# A helical minibinder on a bacterial DUF1499 protein

The surface covered by this binder was a patchwork of loops and short stretches of strand, edged by helix, where hydrophobic side chains lay among charged and polar ones. It belonged to a bacterial DUF1499 domain-containing protein, and the binder was a helical miniprotein of 65 residues. Every structure and outcome described here was computed, and none was measured.

Target sequence: MRRTFTLILLLSFCWLTSISPAQASLFSFSGSRPTNLGLHNDRLTECPSTPNCVNSFSSDSTHAIAPLKSSNIEKAFADLKQVIESQPRTKIIESTENYLYAEFTSKLMGFVDDVEFYLDKTSKAIQVRSASRLGESDLGVNRQRIESIRTQLSENVT

Starting binder: MKSLVERSDEEVERRPDHKAPPSIVRQFREIFLQLDERLADPDAPEEDRRDAERALDAFLFFYLA

Predicted complex (target, then binder):
Amino acid sequence: MRRTFTLILLLSFCWLTSISPAQASLFSFSGSRPTNLGLHNDRLTECPSTPNCVNSFSSDSTHAIAPLKSSNIEKAFADLKQVIESQPRTKIIESTENYLYAEFTSKLMGFVDDVEFYLDKTSKAIQVRSASRLGESDLGVNRQRIESIRTQLSENVT
Amino acid sequence: MKSLVERSDEEVERRPDHKAPPSIVRQFREIFLQLDERLADPDAPEEDRRDAERALDAFLFFYLA
Repeated sequence: MRRTFTLILLLSFCWLTSISPAQASLFSFSGSRPTNLGLHNDRLTECPSTPNCVNSFSSDSTHAIAPLKSSNIEKAFADLKQVIESQPRTKIIESTENYLYAEFTSKLMGFVDDVEFYLDKTSKAIQVRSASRLGESDLGVNRQRIESIRTQLSENVT
Repeated sequence: MKSLVERSDEEVERRPDHKAPPSIVRQFREIFLQLDERLADPDAPEEDRRDAERALDAFLFFYLA
């Protein structure tokens, strides 16, 4: 028991001390992992009113983005996981046979974006949601991320 | 073209009634000084410029609102 408590304290302390003094207050502004993500009635959570979110279930021009499509959507979903795992500063949070959730952290400021993929067999597509935790404008980062992944998946279909 | 610290200082002056704690304003100003120095490098990646603009956006809309 004493060794377990000491290890927990050391891990907590190391986590706090891994933040540089210049960036300690920035992590306090990166936000917390949302609790409302995931699949709900075979849909991804709606975007908030802020423009720093894209969602393939959305119809408005601010948030709408095309789902990922492929002639072999199940292979594309398997390839997607590998593409995400190869990306810098990513962390897989949840991975099932039809759902993938990853955190993407920006290099310089440590902004965290929550990125979700749903293998939707009804539409034969991968539905997507990519959203920032903080800010209003993401300068197009969430849309660009999905379009970059779309391109990488098309290059990997062999 | 105005630096991030110049742009942020101007917005703080335009909003004398903002509710941001003084420590938050100072921390962001330090961040913008460091970002300006980094982005003066001609080889700075476009990703870094975009990330810096996100930081300015977050400051203006969530802390100076």

In the starting model, the binder's third helix lay along target residues 106 to 113 and 132 to 144, while its second helix touched target F29, L108 and M109. Each round made substitutions in the parent, the best design up to that point, and was judged against it.

## Round 1: position 5

Changing V to A at position 5, in the first helix, gave a design that ranked worse. V5 had no persistent contact with the target, and the variant could not be placed with confidence. The contacts did not explain the loss, though valine may have supported the binder's own fold.

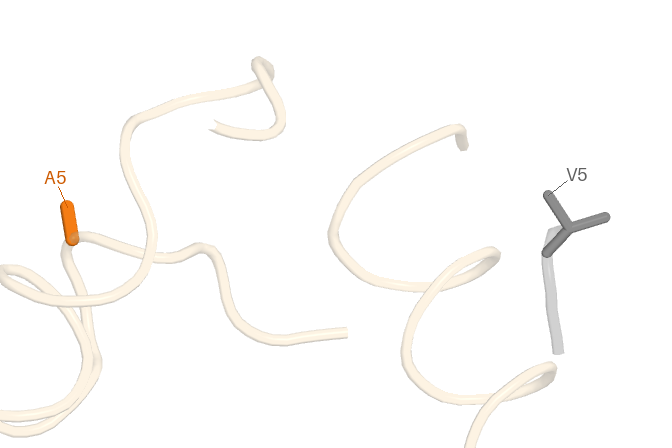
V to A at position 5, overlaid on the parent's pose with no target residue in range; close-ups show the old side chain in gray, the new in orange and target residues in blue. These views use one predicted model apiece and draw its polar contacts as dashes; the text goes by what most predictions agree on, which may be fewer bonds.

## Round 2: positions 27 and 58

Q to E at position 27, together with A to V at position 58, was predicted to bind far better. Position 27, in the second helix, made no lasting target contact in either form. In the third helix, A58 had touched only target F111, whereas V58 also reached F29 and L134. Binder R38 gained a contact with target L26.

Fuller hydrophobic packing by valine was a plausible cause, but neither substitution was tested alone. Both were carried forward.

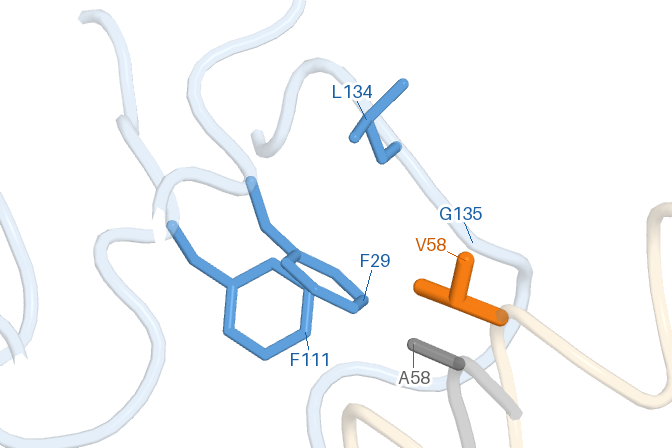
A to V at position 58, with target F29, F111, L134 and G135.

## Round 3: position 55

With A to I at position 55, the predicted effect was strongly negative. A55, in the third helix, had rested against target M109 and F111. No reliable pose emerged for the variant, suggesting that the space suited a methyl group but not a larger, branched side chain.

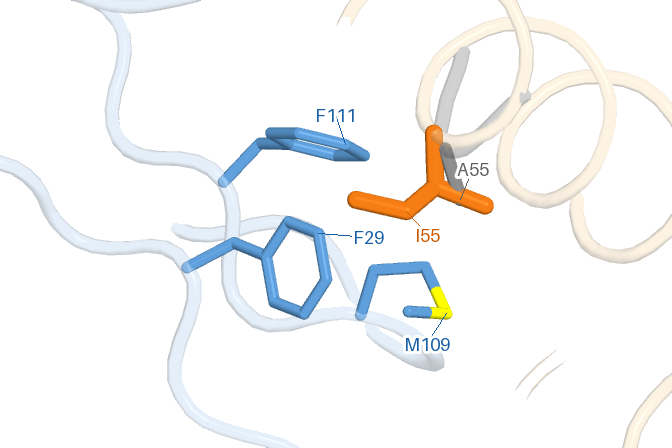
A to I at position 55, overlaid on the parent's pose, with target F29, M109 and F111.

## Round 4: positions 55 and 57

The pairing of A to E at position 55 with D to L at position 57 ranked far worse, and its placement was uncertain. Glutamate would have brought bulk and charge against target M109 and F111. Leucine could not supply the hydrogen bond that D57, on the same helix, had made to the backbone of target E136. Either change could have been responsible.

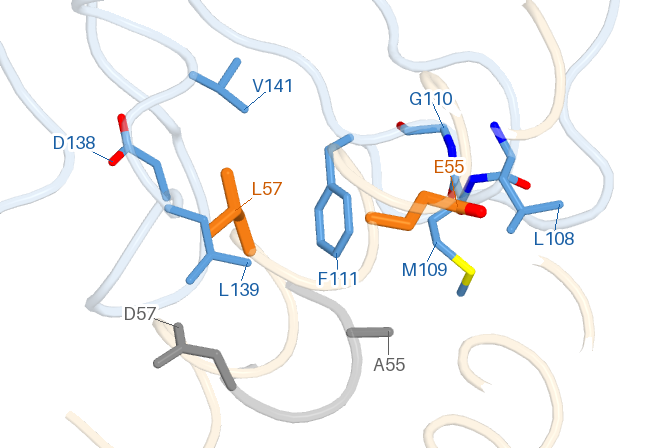
A to E at position 55 and D to L at position 57, overlaid on the parent's pose, with target residues including M109, F111, D138 and L139.

## Round 5: position 33

Substituting L to A at position 33 left the ranking essentially unchanged. Neither side chain engaged the target consistently from this site in the second helix, and the parent was retained.

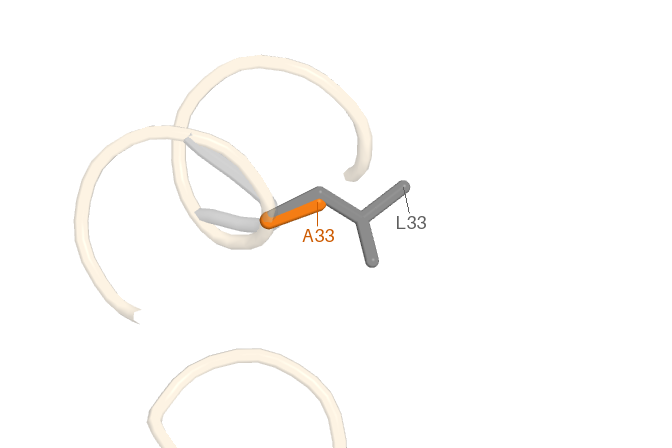
L to A at position 33, with the old binder overlaid on the new pose and no target residue in range.

## Round 6: position 47

E to K at position 47 was predicted to destabilize the complex severely. E47, in the third helix, had formed a salt bridge with target R89. Lysine would have set one positive charge against another, a likely explanation, although the variant's pose was too uncertain to show it.

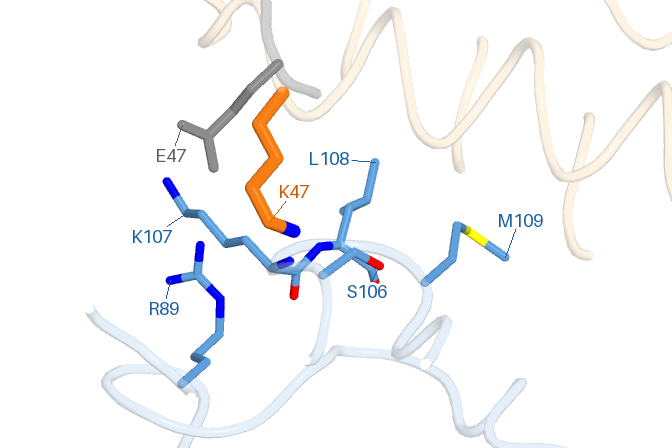
E to K at position 47, overlaid on the parent's pose, with target residues including R89 and K107.

## Round 7: positions 38 and 54

A design carrying R to E at position 38 and R to K at position 54 was inferior by the score. R38, in the second helix, had lain against target L26 and L108, but glutamate only grazed L108. R54, in the third, had packed against target F111 and D138, formed a salt bridge with D113 and hydrogen-bonded to S132. Lysine kept only the F111 contact, and the binder moved.

Positive charge alone apparently could not reproduce the reach and hydrogen bonding of arginine's guanidinium group, although position 38 may have shared in the loss.

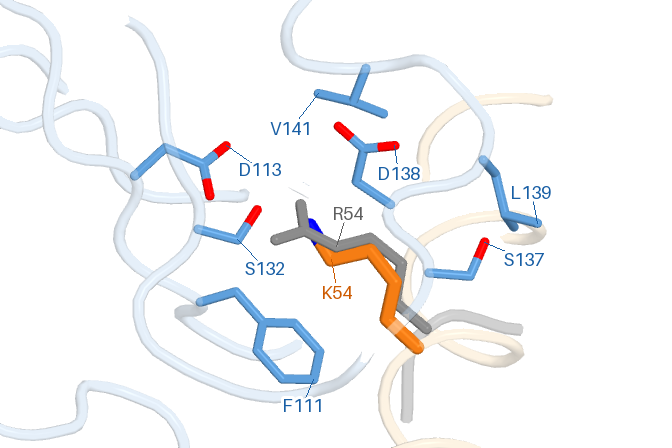
R to K at position 54, with target residues including F111, D113, S132 and D138.

## Round 8: position 38

The substitution R to L at position 38 ranked better. The binder settled into a shifted pose, in which leucine kept the contact with target L108 and gave up the one with L26. A nonpolar side chain probably suited that hydrophobic neighbor better than a charged one did. This variant became the parent.

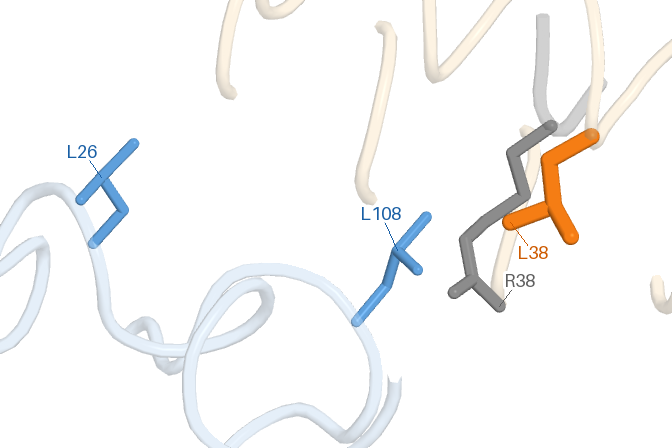
R to L at position 38, with target L26 and L108.

## Round 9: position 51

After D to E at position 51, the design was predicted to bind worse. D51, in the third helix, had hydrogen-bonded to target S106 and the backbone of L108 and M109, while packing against L108, M109 and F111. Glutamate preserved all of this and added packing against S106. The pose changed, however, and binder Q34 met target F27.

No lost contact accounted for the result. The extra methylene may have displaced the helix in order to reach the same partners.

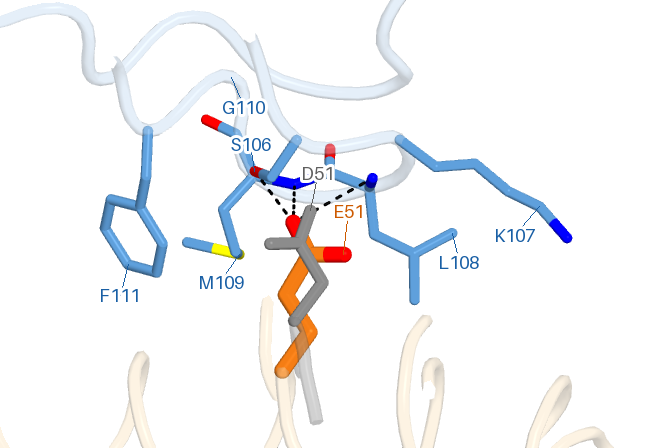
D to E at position 51, with target S106, K107, L108, M109, G110 and F111.

## Round 10: position 29

For R to L at position 29, the predicted effect was sharply negative. R29, in the second helix, had no stable target contact, yet the variant lacked a dependable pose. The interface offered no explanation, and an effect within the binder remained conjecture.

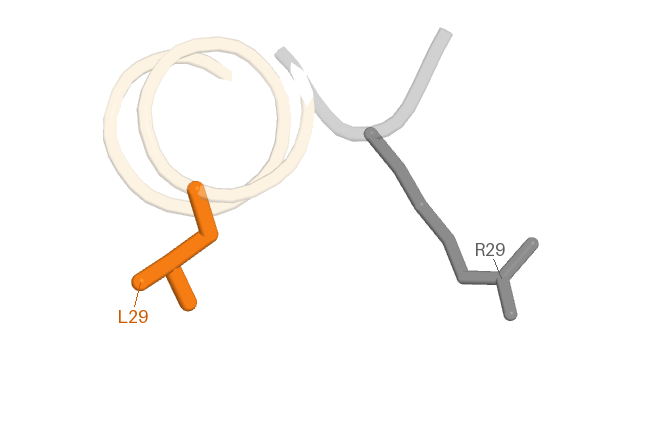
R to L at position 29, overlaid on the parent's pose, with no target residue in range.

## Round 11: position 62

F to Y at position 62 was predicted to stabilize the complex. Near the end of the third helix, F62 had leaned on target L134. Tyrosine instead packed against target G135 and hydrogen-bonded to its backbone. Glycine leaves the main chain accessible, and the added hydroxyl probably took advantage of this while the ring still provided packing. The substitution was kept.

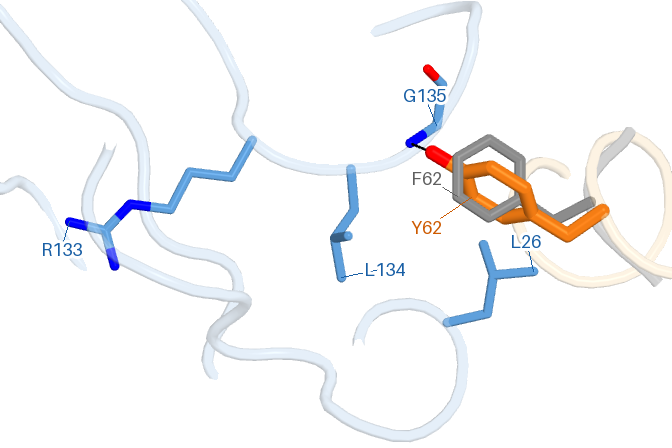
F to Y at position 62, with the old binder overlaid on the new pose, beside target L26, R133, L134 and G135.

## Round 12: position 34

With Q to E at position 34, the design ranked about level with the parent. Glutamine had brushed target T6 from the second helix, and glutamate brushed target F27. Such marginal contacts seemed to matter little, and the substitution was not adopted.

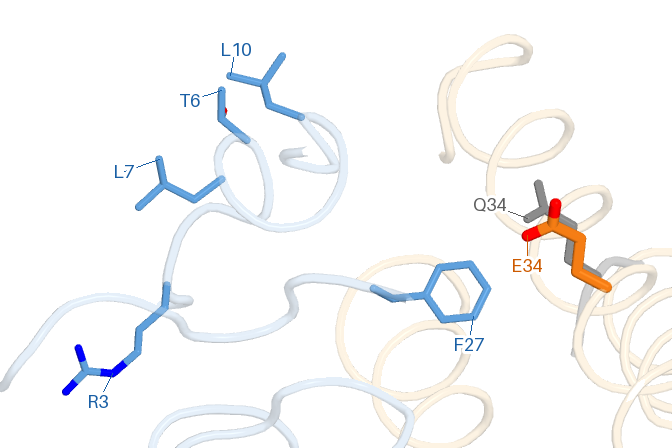
Q to E at position 34, with target R3, T6, L7, L10 and F27.

## Round 13: positions 61 and 62

Combining F to R at position 61 with Y to E at position 62 ranked worse. F61 had covered target G135 and E136, whereas arginine touched only E136, forming a salt bridge with it. E62 retained the hydrogen bond to the backbone of target G135 but lost tyrosine's packing. Binder D57 also lost its contact with target E136, and with it a close approach of like charges.

Despite these apparently favorable changes in charge pairing, the loop seemed to prefer aromatic cover. The contributions of the two positions could not be separated.

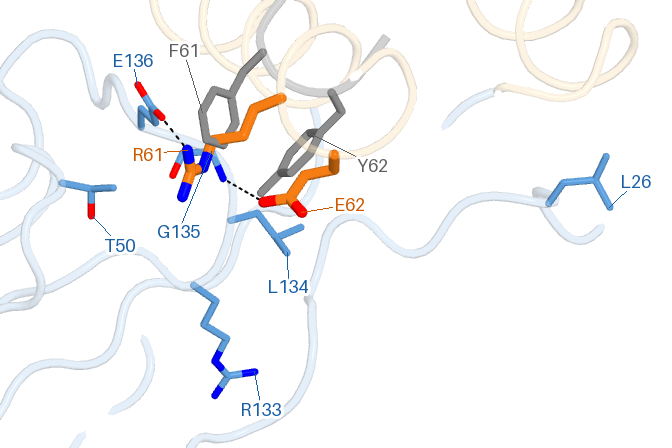
F to R at position 61 and Y to E at position 62, with target residues including L134, G135 and E136.

## Round 14: positions 53 and 54

E to Y at position 53 and R to Q at position 54 together proved far inferior by the score. Position 53, in the third helix, touched target L139 before and after. Q54 kept target F111 and found the backbone of L134, but lost arginine's contacts with D113, S132 and D138. The binder shifted, and its D57 drew away from target E136 and S137.

As in round 7, the loss of arginine's polar network was the likely cause, though again a second substitution clouded the reading.

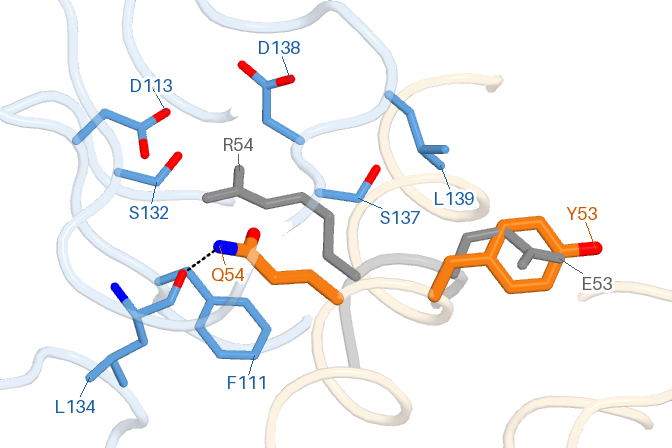
E to Y at position 53 and R to Q at position 54, with target residues including F111, D113, S132 and L139.

## Round 15: position 5

V to A at position 5, now made in the current parent, ranked far worse. Once more the valine had no persistent target contact, and the variant's placement was unreliable. The repetition supported an indirect role for V5 without revealing it.

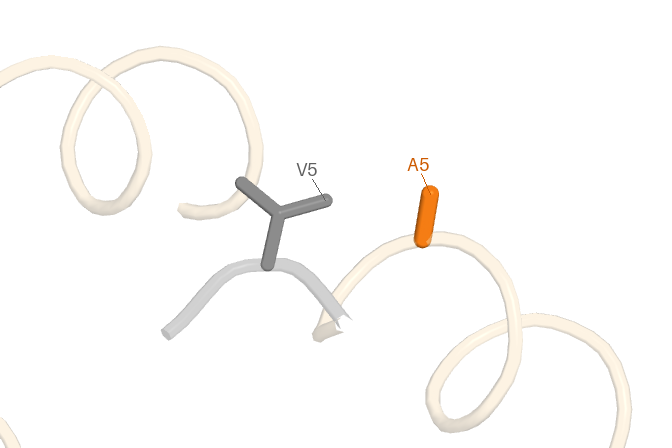
V to A at position 5, overlaid on the parent's pose, with no target residue in range.

## Round 16: positions 31 and 61

The variant with I to L at position 31 and F to W at position 61 was predicted to bind worse. I31, in the second helix, had only skimmed target M109, while leucine packed against both M109 and F29. Tryptophan covered target G135 and E136, as phenylalanine had. The pose shifted, but the contacts did not account for the decline or point to either substitution.

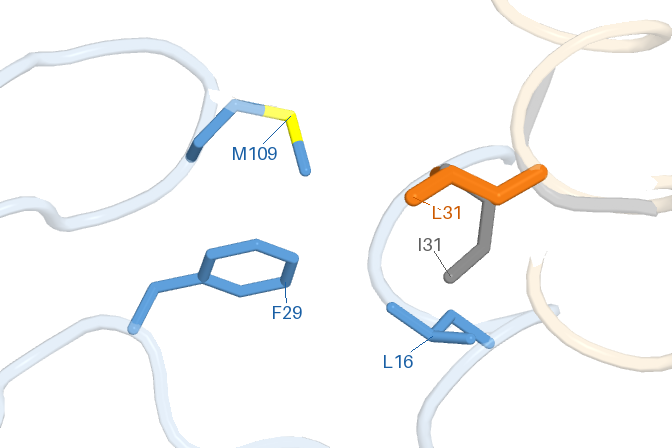
I to L at position 31, with the old binder overlaid on the new pose, beside target L16, F29 and M109.

## The final design

The best design was that of round 11, carrying Q to E at position 27, R to L at position 38, A to V at position 58 and F to Y at position 62. It ranked far better than the start, and its interface was predicted with confidence.

Final binder: MKSLVERSDEEVERRPDHKAPPSIVREFREIFLQLDELLADPDAPEEDRRDAERALDVFLFYYLA

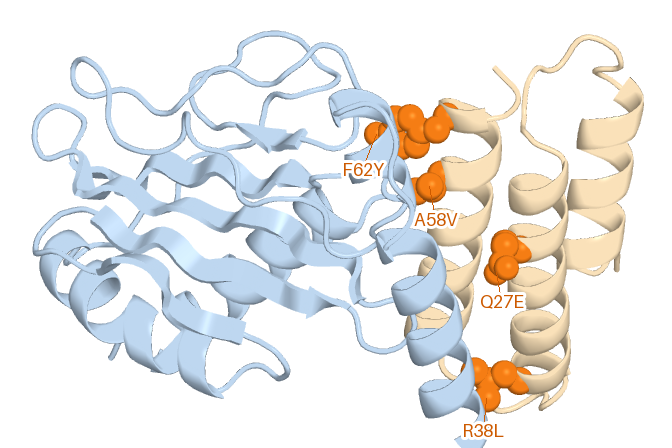
The final complex, with the target in pale blue, the binder in pale orange and the side chains that differ from the start as orange spheres.

## What the predictions favored

The binder's third helix carried most of the interface. Against target M109, F111 and L134, the predictions favored closely sized hydrophobic residues: alanine at position 55 and, on evidence from a paired substitution, valine at 58. Leucine at 38 suited target L108. Over target G135 and E136, the preferred pair was phenylalanine at 61 and tyrosine at 62, the latter bonding to the backbone.

The favored polar residues were glutamate at 47 for target R89, the short aspartate at 51 for target S106 and the neighboring backbone, and probably arginine at 54 for target D113 and S132. The predictions argued against bulk at 55, positive charge at 47, a longer acid at 51, and exchanging both aromatic rings for charged groups. They also favored keeping binder V5 and R29, although neither made a steady contact with the target.